The starting design is a 122-residue nanobody that sits with all three CDRs against bacterial large ribosomal subunit protein uL23.

Target sequence: MRPVHEIIHRAVVTEKSVMERAHSRYAFEVASDASKPVIRQAVEDFFKVNVVSVRTIKVPEKKRRFGRYPGKKPVWKKAIVTLKEGQKIEMLEAE

Starting design: EVQLVESGGGVVQPGGSLRLSCAASGFTYRLYYSYWYRQAAGIERELIASIFSGGSTYYVDSVKGRFTISRDNSENTMYLQMNSLRAEDTGLYYCARRPFPIGPDARREEYWGQGTLVTVSS

The predicted pose of the binder on its target:
């Protein structure tokens, strides 16, 4: 299996993603070539949780943002994982 | 601030064993990747083993079955148990840690030790 850092790149922290955590859903930026089963296994191994589903979304390239940009964010893959009821990734929770 | 210090290197005969240690200080992240790399003279540094906060391990094929990565209960110290050592295992061994990035402002950071020398010679 590939190293986990090559599969899961970061936790996504936005207002929407934080609100979704109340429903045991967590968002991550993942490798563009990572399949749902690979993502599931990496999340379960890294965070010691049970994943009941994985959704993936390709997030489109942002070409302009406010007229002044140091760079652009290329197309990236987002995974939304749903945990077994009652489970949380506490290291990602505020407070 | 963050410091990683390797120890346990030395000279050993082929077939022998060594246990390397990597002590971390100032490292406060709960989610992270931990690695051992090695560098033989004139060769690029290569990843040989890793252990994740969740406990999963990874080894390159050349060390599988001979090396074991582990960490202590406090997770301040990481170890590499090296058994059945061969001449080609000679090199400078480094530990490294990477915090798991959280949010859009998280930086990709790497912390490295200074290395400990392992020499396998008859």

Numbering runs sequentially along each chain, without an antibody scheme. CDR1 and CDR2 cover a largely helical patch around target V4, H5, F46, F47, M91 and L92. CDR3 lies along the target strand carrying R10 and A11, making backbone hydrogen bonds. Every structure and outcome here comes from computed predictions of the interface, not from measured affinities. Each mutant is made from and compared with the current lead, initially the starting design.

F100V changes a CDR3 residue that nestles among target I8, R10, A11, F28, F46 and F47. The predicted effect is negative, and the nanobody cannot be placed reliably. Valine is probably too short to fill this mostly hydrophobic pocket.

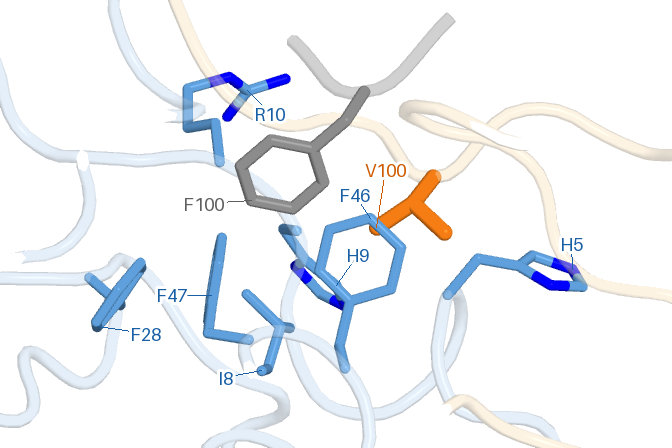
F100V near target I8, F28, F46 and F47, with the old side chain gray, the new one orange and target residues blue. Throughout, dashed lines are the polar contacts of just the one model drawn; the text follows the consensus of the predictions, so the two can differ.

R30N, G103Y and A106W come together. Binder R30 rests on target M91, the G103 backbone hydrogen-bonds to target R10 and A11, and A106 grazes that same R10. The modelled interaction gets weaker, with no dependable pose. Two large rings may crowd CDR3, but the three mutations cannot be separated.

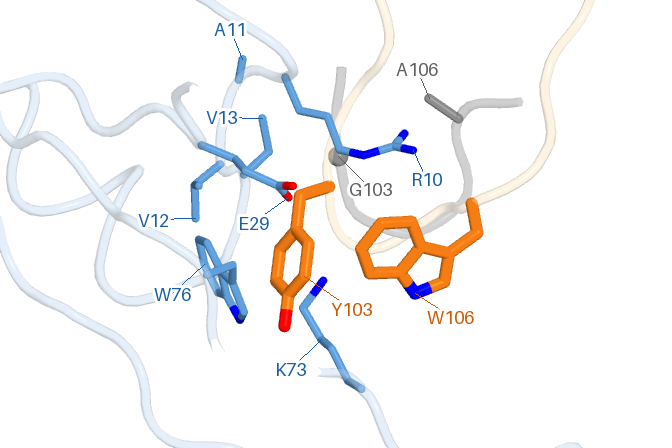
G103Y and A106W near target R10, A11, V13 and W76.

Next are F52T, G54P and A106G. Binder F52 touches target V4 and F46, G54 makes a backbone hydrogen bond with that F46, and A106 brushes target R10. The predicted effect is positive, and this becomes the current lead. T52 and P54 both lie against target F46, while G106 stays peripheral. These contacts do not explain the gain.

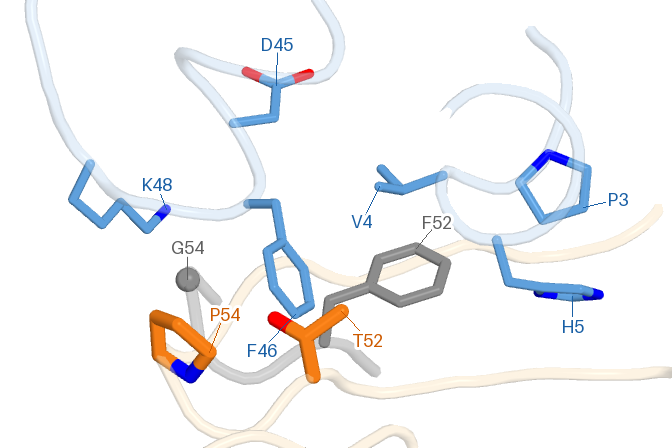
F52T and G54P beside target V4, D45 and F46.

Y35L, T52V and P54K alter the tyrosine against target H5 and the two new residues against target F46. The modelled interaction is about unchanged, so the lead stays. L35 scarcely reaches H5, while V52 adds target V4 and K54 adds target F47, K48 and M91. Gains and losses may cancel.

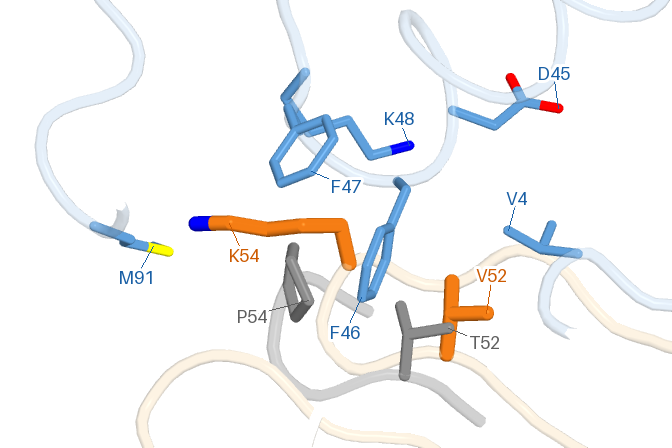
P54K and T52V with target V4, F46, F47, K48 and M91.

P101F replaces a CDR3 proline that touches target R10 and hydrogen-bonds to the A11 backbone. The predicted effect is neutral, and it is not kept. F101 reaches target A11, V13, L92 and E95, and binder L47 and R98 engage target H5. However, G103 loses its hydrogen bonds, I102 leaves target L92, and R98 approaches the like-charged target R10. The loop seems to trade one arrangement for another.

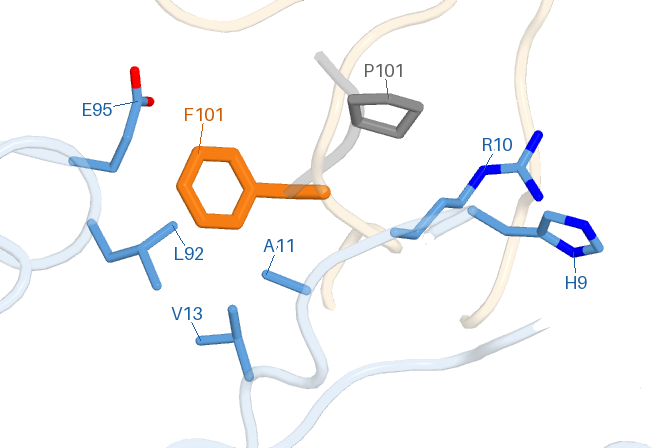
P101F among target A11, V13, L92 and E95.

P104Y and R108D change a proline that skims target R10 and V13, and an arginine close to R10. Predicted binding holds level, and neither is carried forward. Y104 only grazes R10 and D108 finds no lasting partner, so reversing the charge apparently earns no salt bridge.

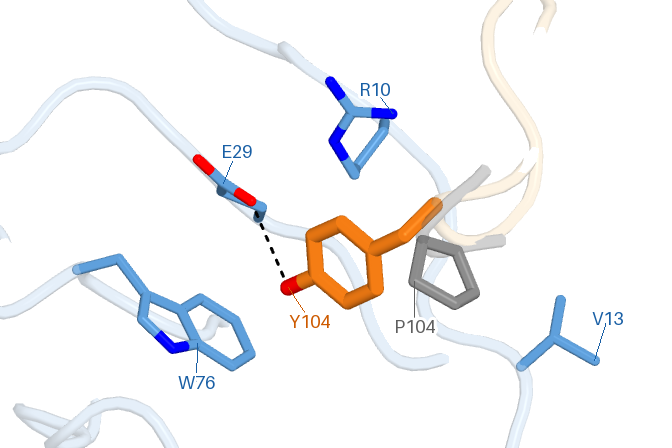
P104Y near target R10, V13, E29 and W76.

F100P returns to the ring lodged among target I8, F28, F46 and F47. The modelled interaction gets much weaker, and the pose becomes uncertain. Like valine, proline probably leaves the pocket underfilled, and it also constrains the backbone.

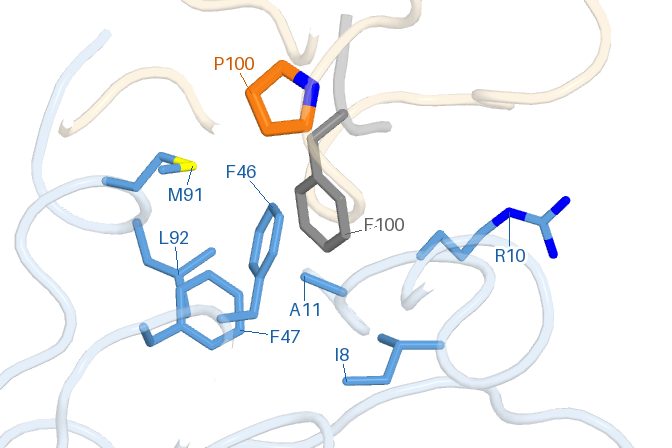
F100P with target I8, A11, F46 and F47.

L31N swaps a CDR1 leucine lying against target F47, M91 and L92. The predicted effect is strongly negative, and no reliable complex emerges. Asparagine is similar in size but polar, and burying its amide among greasy side chains is likely costly.

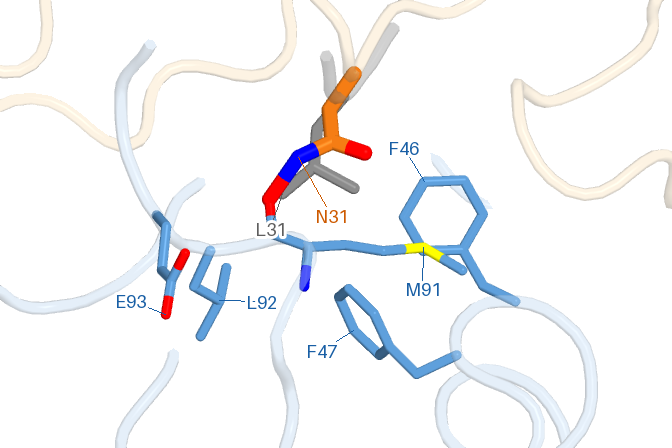
L31N beside target F47, M91 and L92.

R108N removes the binder's positive charge near target R10. The modelled interaction hardly changes, and the lead stands. N108 has no persistent contact. Elsewhere, T52 gains a hydrogen bond to the target F46 backbone, P54 shifts from target F46 to F47, and Y58 leaves target P3. Any repulsion between the arginines seems minor.

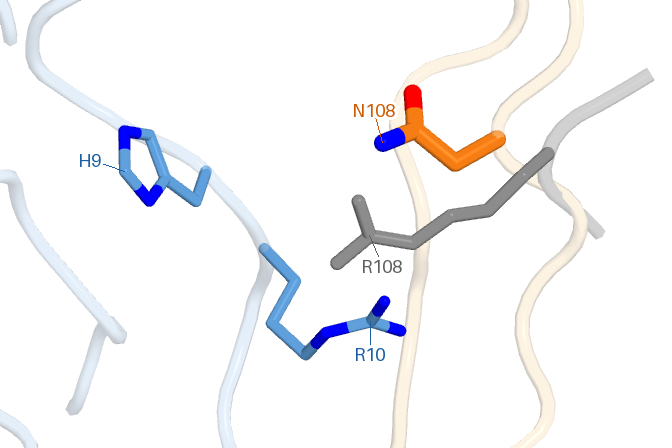
R108N near target H9 and R10.

G103M adds a side chain where the binder backbone bonds to target R10 and A11. Here the predicted effect is negative, with no trustworthy placement. The loop may need glycine's small size or backbone freedom to approach the strand.

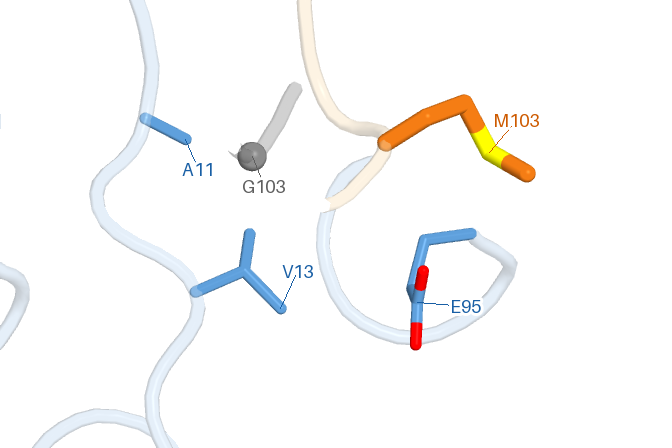
G103M with target A11, V13 and E95.

R108Q puts a longer amide in place of the arginine near target R10. The predicted effect is neutral, leaving the lead as it is. Q108 just brushes target H9 and R10, consistent with an exposed, tolerant position.

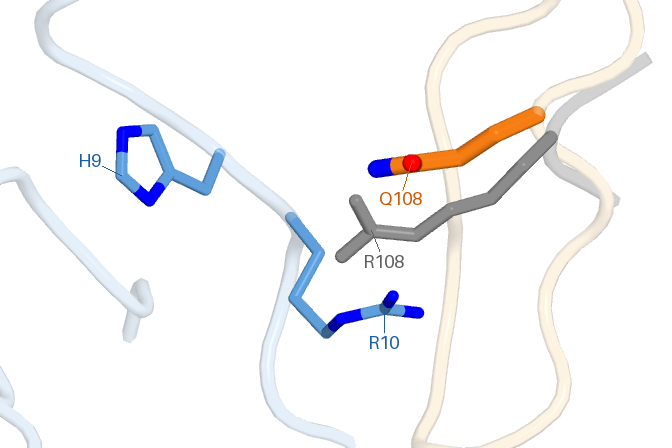
R108Q beside target H9 and R10.

P54G restores the starting glycine where proline leans on target F46. The modelled interaction gets much stronger, making this the current lead. The G54 backbone now hydrogen-bonds to target K48, and T52 picks up target V4. Glycine probably lets CDR2 settle more closely. This suggests the earlier triple mutant gained through F52T, A106G or both, despite its proline.

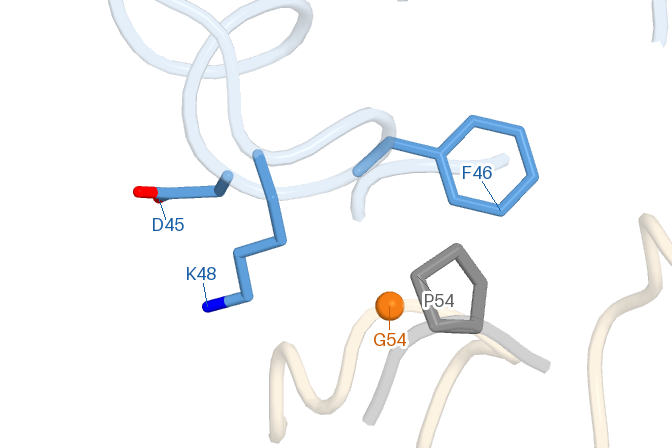
P54G near target D45, F46 and K48.

Y35A and P104Y change the tyrosine against target H5 and the proline skimming target R10 and V13. Their predicted effect is strongly negative, and the nanobody's position is unresolved. Because P104Y was tolerated alongside R108D, suspicion falls on Y35A. Leucine, also tolerated in combination, may have supplied bulk at 35 that alanine lacks.

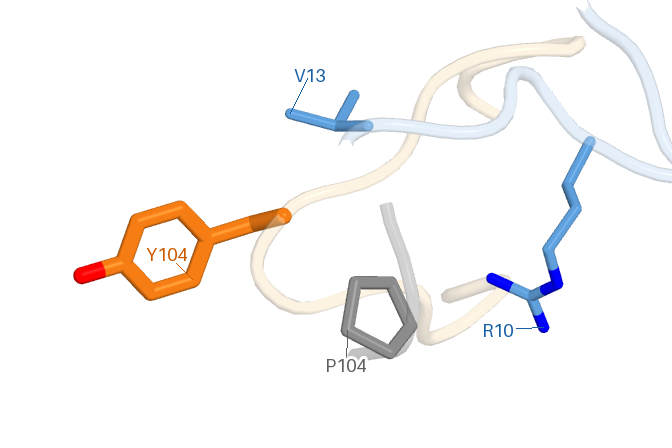
P104Y near target R10 and V13, with the mutant laid onto the earlier design's pose.

I102F enlarges a CDR3 residue touching target A11 and L92. The modelled interaction becomes far weaker. F102 keeps L92 but exchanges A11 for target V13, suggesting that the flat ring cannot sit where the branched isoleucine does.

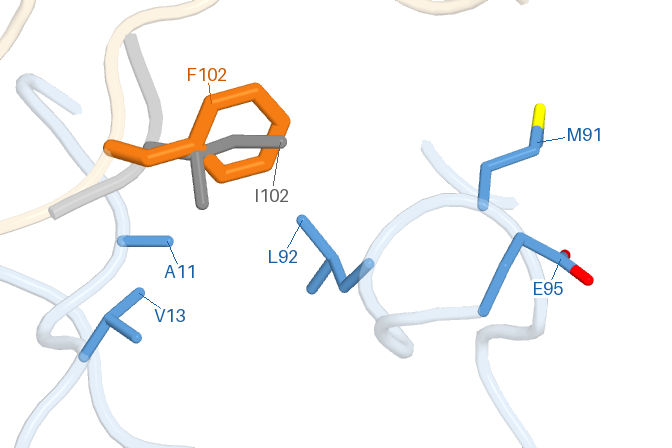
I102F among target A11, V13 and L92.

R30I and G103I replace the arginine on target M91 and the glycine bonded to target R10 and A11. A large negative effect is predicted. I30 still meets M91, but I103 holds no stable contact and binder L31 loses target L92. This fits a need for glycine at 103, though either mutation could contribute.

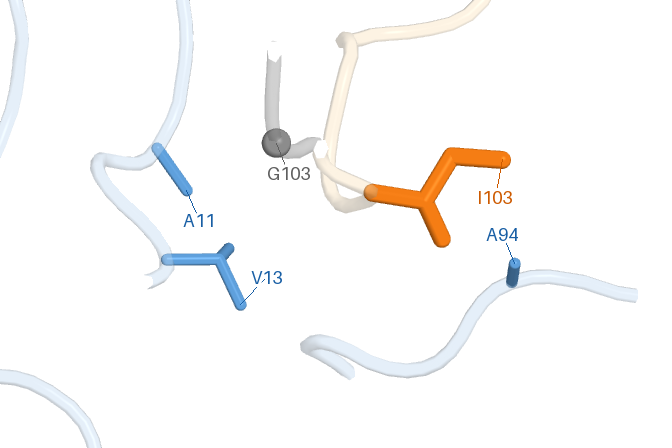
G103I with target A11, V13 and A94.

R30Y changes only the arginine resting on target M91. The modelled interaction gets much weaker, although Y30 touches the same methionine. The contacts offer no explanation; arginine's charge or flexibility may matter.

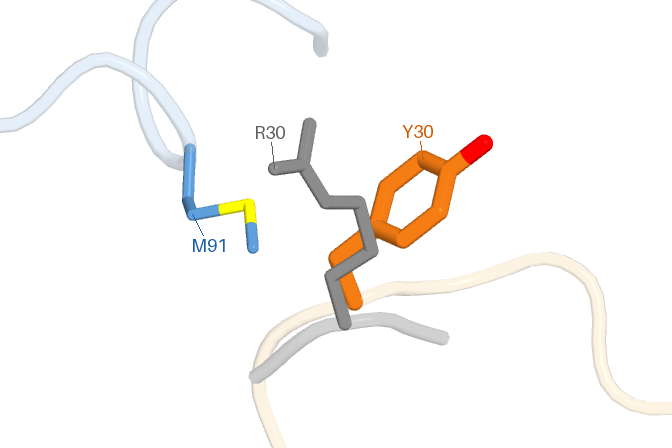
R30Y beside target M91.

Y33F and S56A each remove a hydroxyl. Binder Y33 lies against target V4, H5 and F46 and hydrogen-bonds to the target I8 backbone, while S56 touches target D45. The predicted effect is positive, and both mutations enter the current lead. F33 and A56 keep that packing, without the bond to I8. Less polar side chains may be easier to bury here, but neither mutation can be credited alone.

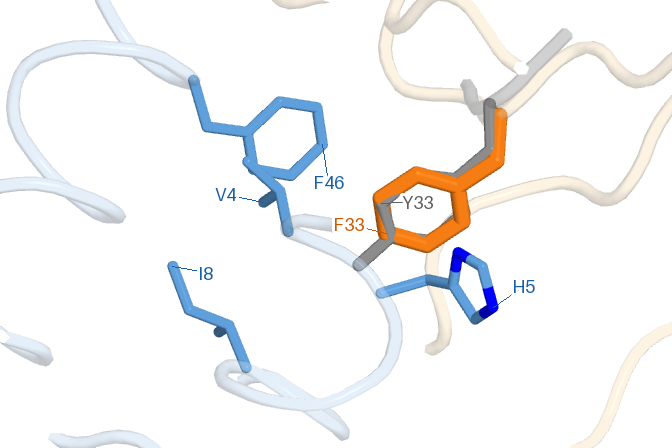
Y33F among target V4, H5, I8 and F46.

Y58F takes the hydroxyl from a CDR2 tyrosine lying on target P3. The modelled interaction stays about the same, so tyrosine is retained. F58 touches target M1 and R2 as well as P3, but contacts with a probably mobile chain end may be worth little.

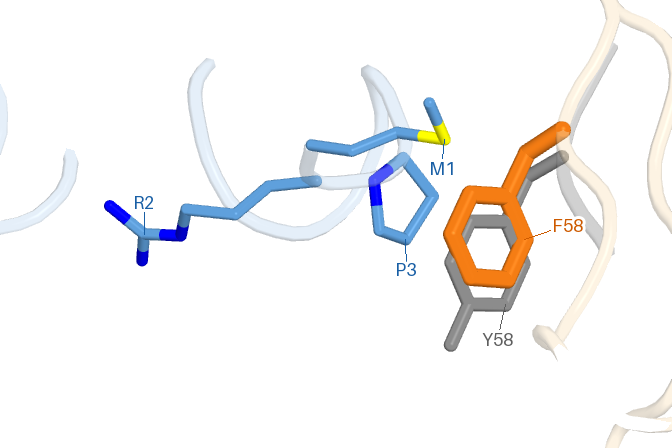
Y58F near target M1, R2 and P3.

The best design overall carries Y33F, F52T, S56A and A106G, with glycine back at 54, and its modelled interaction is much stronger than that of the start.

Final design: EVQLVESGGGVVQPGGSLRLSCAASGFTYRLYFSYWYRQAAGIERELIASITSGGATYYVDSVKGRFTISRDNSENTMYLQMNSLRAEDTGLYYCARRPFPIGPDGRREEYWGQGTLVTVSS

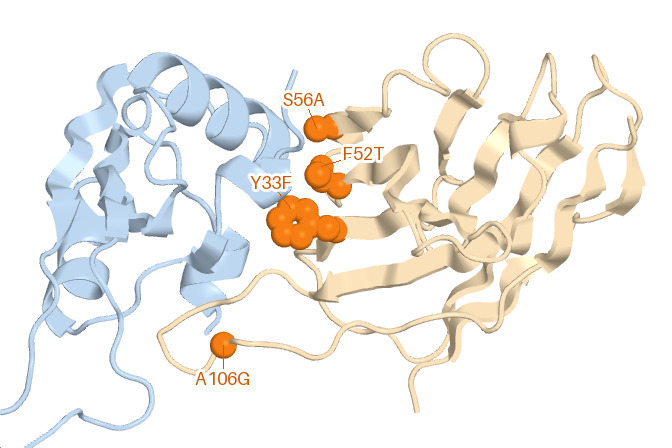
The final complex, with the target pale blue, the binder pale orange and side chains that differ from the start as orange spheres.

The predictions favor a binder that covers the hydrophobic surface around target F46 and F47 with well-fitted nonpolar side chains: phenylalanine at 100, leucine at 31 and a ring at 33 that needs no hydroxyl. Around these, they prefer isoleucine at 102 against target A11 and L92, arginine at 30 on target M91, and probably a bulky residue at 35 against target H5. Glycine is favored at 54 and 103, where the binder's backbone makes the hydrogen bonds, and small side chains suit 52 and 56, though these were changed only in combination. Binder positions 58, 101 and 108 accept the changes tried without predicted benefit. The things to avoid are shrinking 100, making 31 polar, putting aromatic rings at 30 or 102, placing proline at 54 and adding bulk at 103.